The target was ribosome-binding factor A from Chloroflexota, a bacterial protein that assists maturation of the small ribosomal subunit. The site considered here spanned two stretches of loop and helix, rich in charged side chains with a few hydrophobic ones among them.

Target sequence: MARTREISKQRIQEGLHQVLADLLRLELRDERLQFVTITSVALDAALATAEVWVCAPAGKPNLQSKILAALDENSPLLRRELAARVRLRRIPALRFRWDPAPDHAAHMEDLIASLPDAHA

Starting antibody Fv: VH: QVQLQQSGPELVKPGASVKISCKASGYDFEDHSINWVKQRPGQGLEWIGRILLFFDDINYSEKFKGKATLTADKSSSTAYMHLSSLTSVDSAVYFCARRDASSDRELAFAYWGQGTSVTVSS VL: DILLTQSPAILSVSPGERVSLSCRASQSVSNVLHWYQQRTNGSPRPLIKYATQSVSGIPSRFSGSGSGTDFTLNINSVESEDIADYFCQQGLSSPTTFGAGTKLELK

This is the structural model for those sequences.
């Protein structure tokens, strides 16, 4: 029972990670989020809350707090789109956390070079 | 209130350059891109490019690479477009524009400058 | 680039008439099509976003319909203040592109 529940939770986390990453790239139009990367998703035991760890290019002062605020502003949309794409009885609340990755500048330059110009 | 105030009309000779300004107010300037759009009579509107200081990111329409150069100054909340090697086809009204809210719902340009007329004449 | 073809190029109307302006895309743009009004010597202003969604503050006589490649802007009862150029814009594919516009004028 405990091992089976752990395997199911890991699968749900992987699914949420993939769908949220796709939503950030394809559905969100908030320019502040265009270079945000989801590094991991962790569900609590009750599947009520998902901690979503993110990173973005290093640089300007207060960038981290502005990105986290923008993610919170978009959380209702993200949860609505998750409900359309994942089969869960209840979509978990999203709590966004900053992941201080060690090489954000190099990663973000590669990511920026690969993005399509879908902006108006 | 979001406002975009552009510099005044320019009358220039072929081969010259011009720099158009777009001063923004009513929002945190680096959080939203400034887009530039060209309008010629009968030609409709053409997107030139955008600058977003949040990531120091600049994108150009392929047609305008080499013609337009976008810059911005956060301290004055002003975006600039430099147009080089002007010819008669560059005679147009140029607008700066900002997308609506930073949220998920808006791709339309909700806020526009008043336009800057550039006339290239011999 | 996605070509947007607007028709008619010029539409002459009397106040109170119902009018429809067409925008046709060279390939599907889903619902990512926006409509703008531009009065003489003015800047464009948005009227309709995402094909059908009214922008706040726009009179209810303006409505949009369509998806994919064929889109329509309707003005239920034209008023004299509606005399302007009307443009469509697609935002699905980069670069964003605009139609050449429809000029709405009085008879």
């Amino acid at each position: 029972m405990a091992r089976t529940r752990e395997i199911s939770k890991q699968r749900i986390q992987e699914g949420l990670h993939q769908v949220l990453a796709d939503l950030l790239r394809l559905e969100l139009r908030d320019e502040r989020l265009q270079f945000v990367t989801i590094t991991s998703v962790a569900l609590d035991a009750a599947l009520a809350t998902a901690e979503v760890w993110v990173c973005a290019p290093a640089g300007k002062p207060n960038l981290q707090s502005k990105i986290l605020a923008a993610l919170d502003e978009n959380s209702p949309l993200l949860r609505r789109e998750l409900a359309a794409r994942v089969r869960l009885r209840r979509i978990p609340a999203l709590r966004f956390r900053w992941d201080p990755a060690p090489d954000h500048a190099a990663h973000m330059e590669d990511l920026i070079a690969s993005l399509p110009d879908a902006h108006a | 209130q979001v406002q975009l105030q552009q510099s005044g009309p320019e009358l220039v000779k072929p081969g010259a350059s011009v720099k158009i300004s777009c001063k923004a107010s009513g929002y945190d300037f680096e959080d939203h891109s400034i887009n530039w759009v060209k309008q010629r009579p009968g030609q409709g509107l053409e997107w030139i490019g955008r600058i977003l200081l949040f990531f120091d990111d600049i994108n150009y329409s392929e047609k305008f690479k080499g013609k337009a150069t976008l810059t911005a100054d956060k301290s004055s909340s002003t975006a600039y477009m430099h147009l080089s090697s002007l010819t008669s086809v560059d005679s147009a009204v140029y607008f700066c524009a900002r997308r609506d809210a930073s949220s998920d719902r808006e791709l339309a340009f909700a806020y526009w400058g008043q336009g800057t007329s550039v006339t290239v004449s011999s | 680039d996605i070509l947007l073809t607007q028709s008619p190029a010029i539409l002459s109307v009397s106040p109170g008439e119902r009018v429809s302006l067409s925008c046709r895309a060279s390939q599907s743009v889903s619902n990512v099509l926006h409509w703008y009004q531009q009065r003489t010597n003015g800047s464009p202003r948005p009227l309709i976003k995402y094909a059908t969604q009214s922008v706040s503050g726009i009179p209810s006589r303006f409505s949009g319909s369509g998806s994919g490649t064929d889109f329509t802007l309707n003005i239920n009862s034209v008023e004299s203040e509606d005399i302007a150029d009307y443009f469509c814009q697609q935002g699905l594919s980069s670069p964003t592109t605009f139609g050449a516009g429809t000029k709405l004028e009085l008879k």

The site comprised target Leu28 to Arg32, Gln34 and Phe35, together with Gly59, Lys60, Asn62, Leu63 and Lys66. Numbering is sequential along each chain and follows no antibody scheme. All structures and binding effects were computed, and would have to be confirmed by experiment. At each step a script altered the best design so far, called the reference. The first reference, the starting Fv, could not be placed reliably on the target.

## Step 1: heavy-chain Glu106Asp

Glu106Asp shortened an acidic CDR-H3 residue that had no assignable contacts. Predicted binding was essentially unchanged, and the starting Fv remained the reference. The binding mode was still uncertain.

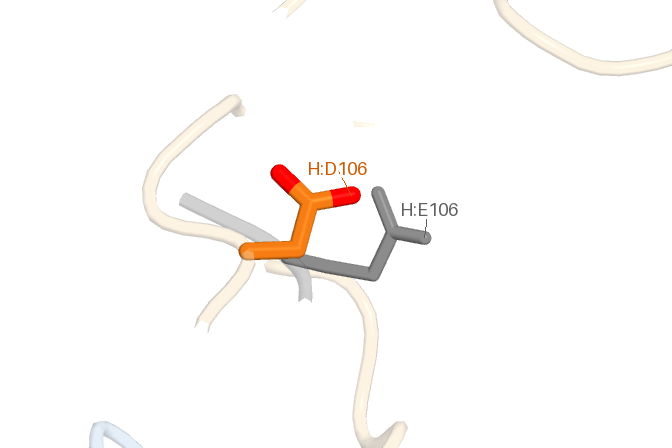
Heavy-chain Glu106Asp, with the old side chain gray and the new one orange; target residues, blue in close-ups, were too distant to draw. Here and below, any dashes link polar atoms that lie close in one sampled model; some don't hold up in repeat predictions, and the text doesn't count them.

## Step 2: heavy-chain Ser33His

Ser33His put an imidazole ring in place of a small CDR-H1 side chain whose partners were unknown. The variant underperformed in silico and was dropped. Without a dependable pose, no structural cause could be assigned.

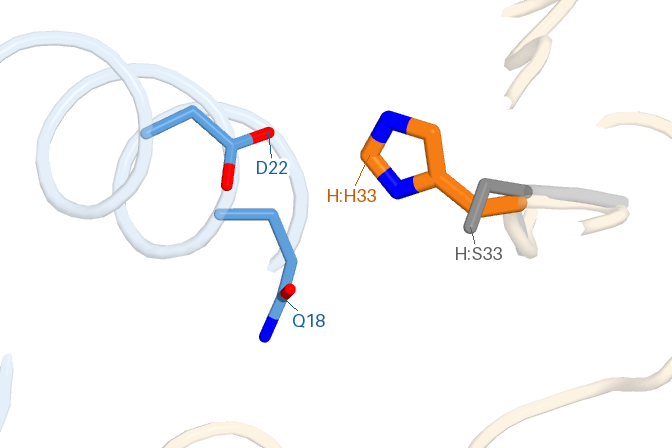
Heavy-chain Ser33His near target Gln18 and Asp22, with the old binder laid onto the new pose.

## Step 3: heavy-chain Leu53Val and Asp56Ser

Leu53Val and Asp56Ser trimmed a hydrophobic side chain and removed a charge in CDR-H2, where contacts were likewise undefined. Predicted binding was weaker, so neither was kept. The pose remained too uncertain to explain why.

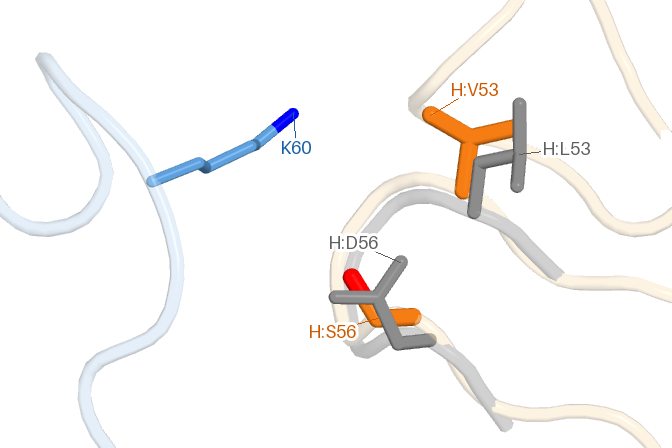
Heavy-chain Leu53Val and Asp56Ser beside target Lys60.

## Step 4: heavy-chain Leu52Phe and Phe54Leu

Leu52Phe and Phe54Leu exchanged an aliphatic and an aromatic residue in CDR-H2, neither with established partners. The pair was predicted to stabilize the complex and entered the reference.

A credible pose now emerged. Phe52 lay against target Glu31, while Leu54 contacted target Arg32 and Leu63 and formed a backbone hydrogen bond with Lys60. Moving the ring may have let the loop fit closely enough to pair backbones, although the substitutions were not tested separately.

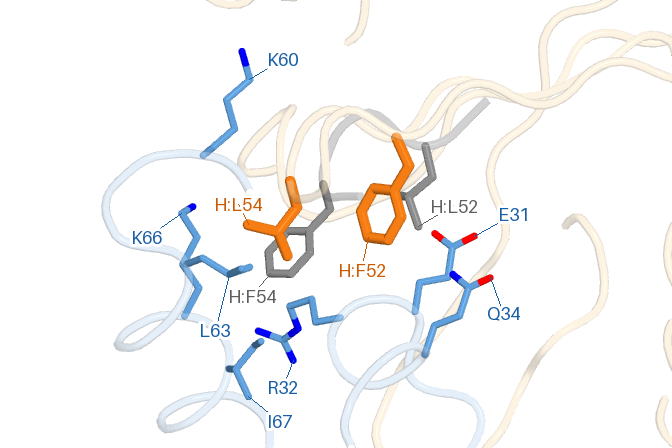
Heavy-chain Leu52Phe and Phe54Leu among target Glu31, Arg32, Lys60 and Leu63.

## Step 5: heavy-chain Leu54Val and Ser103Asn

Leu54Val shortened the residue adjoining target Arg32, Lys60 and Leu63, and Ser103Asn enlarged a CDR-H3 serine that grazed target Glu73, Asn74 and Leu77. This was a far poorer predicted binder and was discarded. It no longer had a well-defined pose. Valine, branched near the backbone, may have lacked leucine's reach, but the asparagine could also have been responsible.

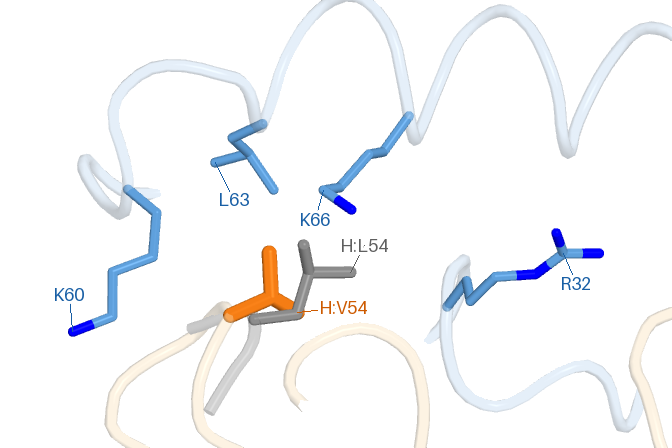
Heavy-chain Leu54Val with target Arg32, Lys60, Leu63 and Lys66.

## Step 6: heavy-chain Asp56Glu and Ser103Asp

Asp56Glu lengthened an acid that formed a salt bridge with target Lys60, while Ser103Asp added a charge where serine had skimmed target Glu73, Asn74 and Leu77. Together they were predicted to diminish binding, and the reference stood. Placement again became unreliable. Altered salt-bridge geometry and repulsion from target Glu73 were both possible causes.

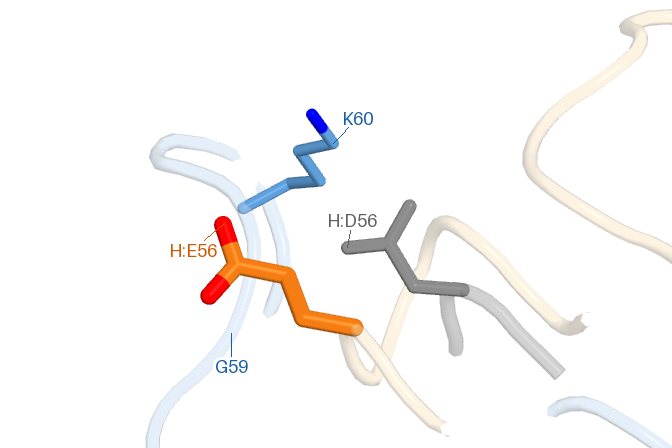
Heavy-chain Asp56Glu beside target Gly59 and Lys60.

## Step 7: heavy-chain Asp31Ile and Phe55Met

Asp31Ile replaced a CDR-H1 acid that touched target Arg32 and paired with Lys66. Phe55Met removed a CDR-H2 ring resting against target Arg32, Phe35, Leu63 and Ile67. The combination was predicted to destabilize the complex and was rejected. No trustworthy pose remained; losing the salt bridge may have mattered, but could not be separated from the change at position 55.

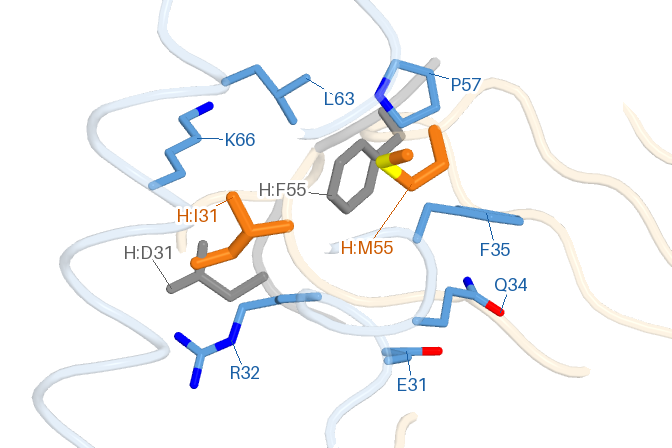
Heavy-chain Asp31Ile and Phe55Met with target Arg32, Phe35, Leu63 and Lys66.

## Step 8: heavy-chain Phe55Leu

Phe55Leu alone replaced the ring that contacted target Arg32, Phe35, Leu63 and Ile67. Predicted binding was stronger, and the variant became the reference.

The pose shifted: Leu55 settled against target Gln34 and Phe35, and heavy-chain Asp104 gained a backbone hydrogen bond with target Arg29. The smaller hydrophobic residue perhaps preserved packing on Phe35 while allowing CDR-H3 to approach the target loop.

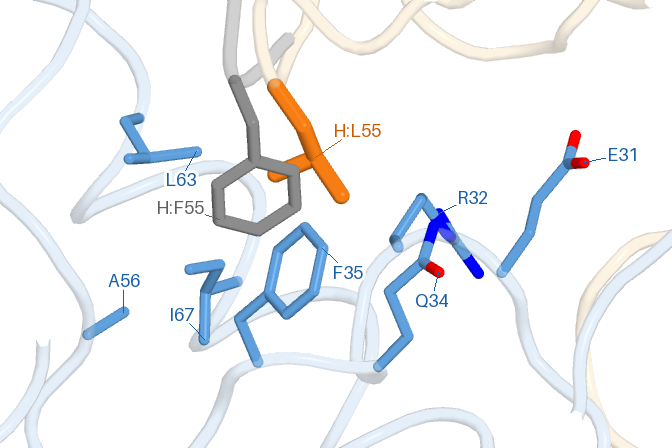
Heavy-chain Phe55Leu among target Arg32, Gln34, Phe35, Leu63 and Ile67.

## Step 9: heavy-chain Asp104Arg

Asp104Arg reversed the charge of the residue whose backbone bonded to target Arg29. The variant performed comparably in silico and was not adopted. Arg104 kept that bond, and heavy-chain Arg105 gained a hydrogen bond to the backbone of target Leu26. A contact made through the main chain probably depended little on the side chain.

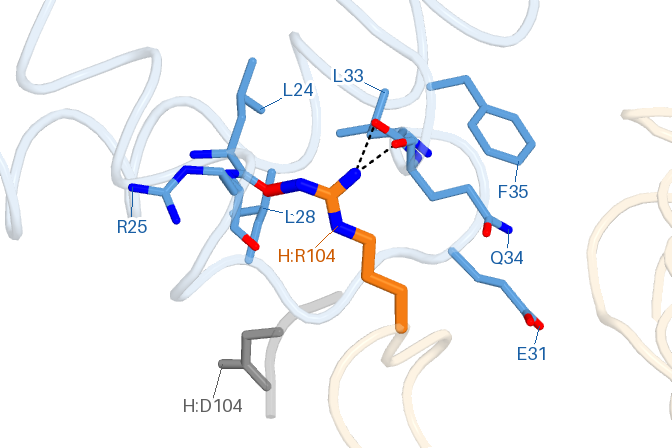
Heavy-chain Asp104Arg near target Leu24, Arg25, Leu28 and Glu31, with the old binder laid onto the new pose.

## Step 10: heavy-chain Leu53Phe

Leu53Phe enlarged a CDR-H2 residue that only brushed target Lys60. It was predicted to boost binding and was carried forward.

Phe53 packed against Lys60, plausibly because a flat ring offers a broad surface to lysine's long side chain. The gain came despite losing both a salt bridge from heavy-chain Glu30 to target Lys66 and the backbone bond from heavy-chain Asp104 to target Arg29.

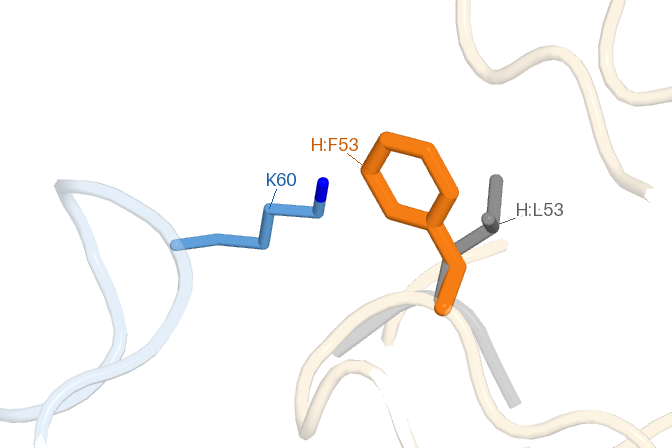
Heavy-chain Leu53Phe beside target Lys60.

## Step 11: heavy-chain Glu106Trp

Glu106Trp introduced a bulky ring where glutamate had made marginal contact with target Arg29. Predicted binding stayed about level, leaving the reference in place. Trp106 found no consistent partner, so its extra surface apparently went unused. Heavy-chain Arg105 no longer sat close to the like-charged target Arg29, without net benefit.

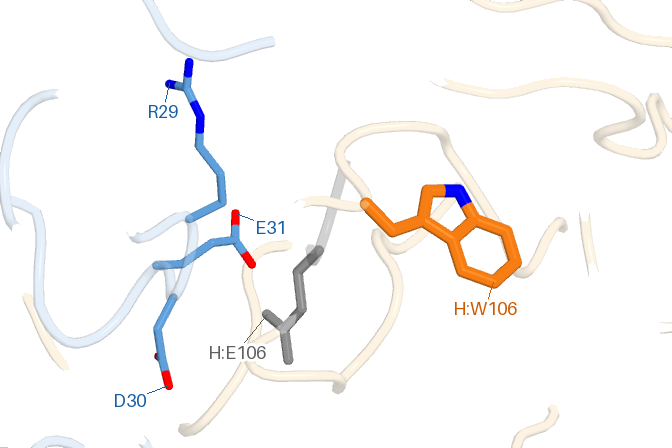
Heavy-chain Glu106Trp near target Arg29, Asp30 and Glu31.

## Step 12: heavy-chain Phe52Tyr and Ser103Val

Phe52Tyr added a hydroxyl to the ring lying on target Glu31 and Arg32. Ser103Val replaced a serine in light contact with target Asp30, Arg32, Glu73 and Asn74. The variant was a poorer predicted binder and was set aside.

Tyr52 kept the same partners, Val103 only grazed target Asn74, and heavy-chain Arg105 again moved clear of the charge on target Arg29. A branched, nonpolar residue may have suited the polar surroundings of position 103 poorly, though a cost from the hydroxyl could not be excluded.

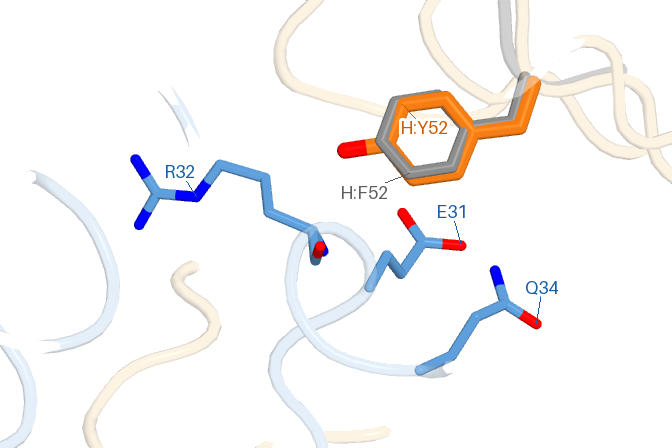
Heavy-chain Phe52Tyr with target Glu31, Arg32 and Gln34.

## Step 13: light-chain Ser94Ile

Ser94Ile changed a CDR-L3 residue with no persistent target contact. It had little predicted effect and was not retained. Ile94 also stayed unengaged. Heavy-chain Arg50 gained a hydrogen bond to target Gln34, and the close approach of heavy-chain Arg105 to target Arg29 disappeared, yet no advantage followed.

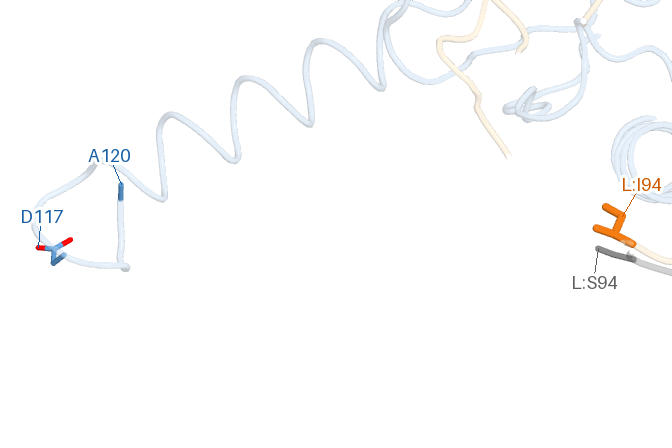
Light-chain Ser94Ile with target Asp117 and Ala120.

## Step 14: heavy-chain Leu107Ser and light-chain Ser94Asn

Heavy-chain Leu107Ser removed a CDR-H3 side chain lying against target Arg29, while light-chain Ser94Asn altered the unengaged serine. The pair outperformed the reference in silico and replaced it.

Neither new residue contacted the target consistently. However, heavy-chain Arg105 now hydrogen-bonded to the backbones of target Leu28 and Arg29, its charge no longer crowding the latter, and heavy-chain Glu30 packed against target Asn62. The benefit therefore seemed indirect, perhaps a resettling of CDR-H3, and could not be credited to either substitution alone.

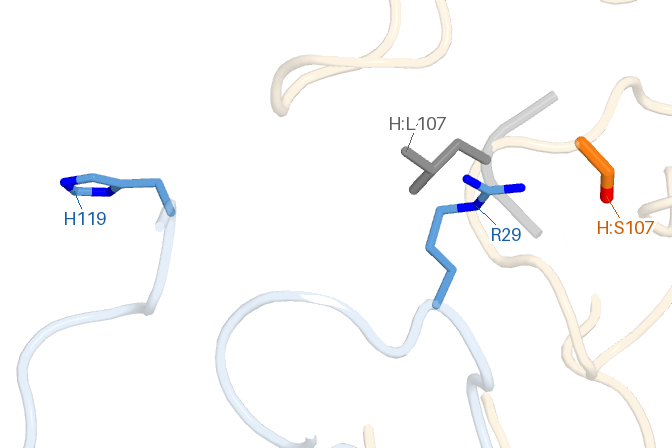
Heavy-chain Leu107Ser near target Arg29 and His119.

## Step 15: heavy-chain Ser33Tyr and Leu55Met

Ser33Tyr replaced a serine hydrogen-bonded to target Glu31, and Leu55Met changed the leucine on target Gln34 and Phe35. Predicted binding was weaker, and both were dropped.

Tyr33 lay against target Glu31 and hydrogen-bonded to Gln34 instead, while Met55 touched target Phe35 and Leu63. Heavy-chain Glu30 traded packing on target Asn62 for a salt bridge with Lys66. These contacts may not have offset the lost serine bond or methionine's greater flexibility.

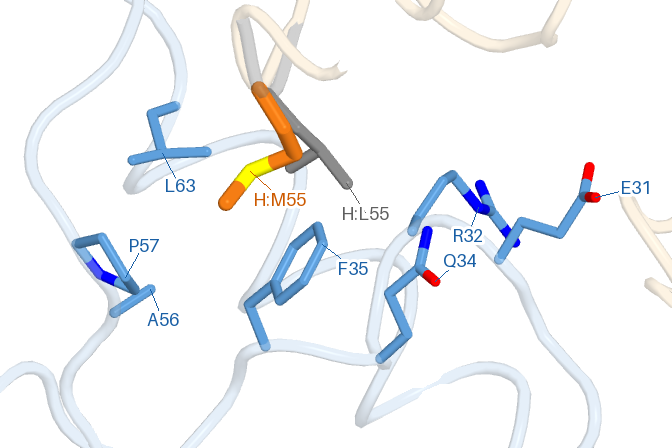
Heavy-chain Leu55Met among target Gln34, Phe35 and Leu63.

## Step 16: light-chain Tyr50Ala

Tyr50Ala removed a CDR-L2 ring that scarcely reached target Arg29. Predicted binding was much the same, and the reference was kept. Ala50 made no lasting contact, and the tolerated truncation suggested that the ring had contributed little.

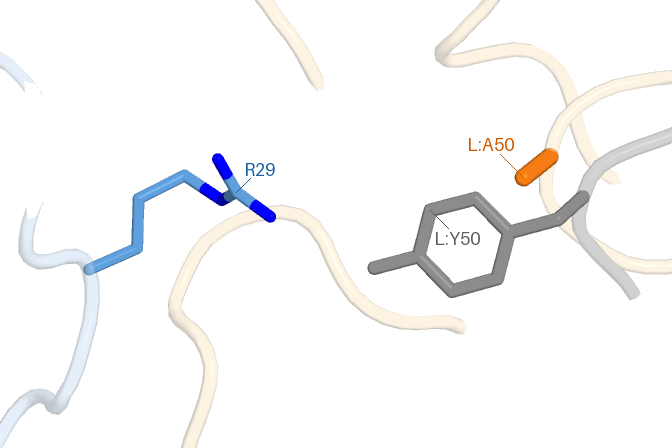
Light-chain Tyr50Ala near target Arg29.

## The resulting design

The best design was that of step 14, a far better predicted binder than the start, with a confidently modelled interface. It carried heavy-chain Leu52Phe, Leu53Phe, Phe54Leu, Phe55Leu and Leu107Ser, and light-chain Ser94Asn.

Final Fv: VH: QVQLQQSGPELVKPGASVKISCKASGYDFEDHSINWVKQRPGQGLEWIGRIFFLLDDINYSEKFKGKATLTADKSSSTAYMHLSSLTSVDSAVYFCARRDASSDRESAFAYWGQGTSVTVSS VL: DILLTQSPAILSVSPGERVSLSCRASQSVSNVLHWYQQRTNGSPRPLIKYATQSVSGIPSRFSGSGSGTDFTLNINSVESEDIADYFCQQGLSNPTTFGAGTKLELK

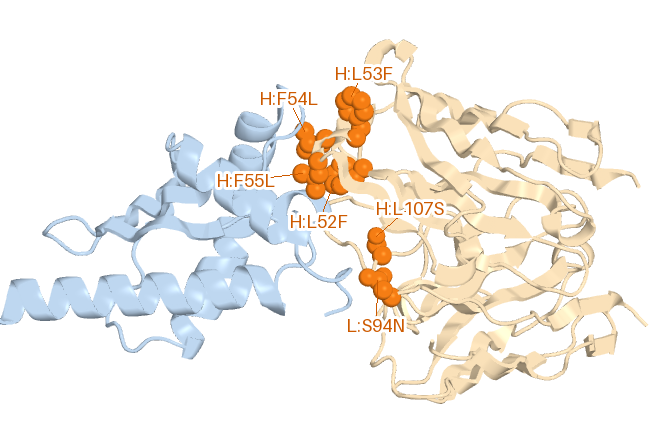
The final complex, with the target pale blue, the binder pale orange and side chains differing from the start as orange spheres.

The predictions favored a heavy-chain interface centered on a hydrophobic CDR-H2: phenylalanine at 52 against target Glu31 and Arg32, phenylalanine at 53 against Lys60, leucine at 54 against Asn62, Leu63 and Lys66, and leucine at 55 against Gln34 and Phe35. Surrounding heavy-chain acids met the target's basic residues, with Asp28 and Asp31 pairing with Lys66, Asp56 with Lys60, and Asp104 and Glu106 with Arg29, although those last acids had been replaceable in earlier references. Heavy-chain Ser33 hydrogen-bonded to target Glu31, and the backbones of heavy-chain Ser102, Ser103 and Arg105 paired with the target's Arg29 to Glu31 stretch.

The predictions argued against bulky rings at heavy-chain position 33. On the evidence of paired substitutions only, they also disfavored tyrosine at 52, valine at 54, methionine at 55, and replacing Asp31, Asp56 or Ser103 in that chain. Overall, they favored closely sized hydrophobic side chains, flanked by acids and by a CDR-H3 able to reach the target's backbone.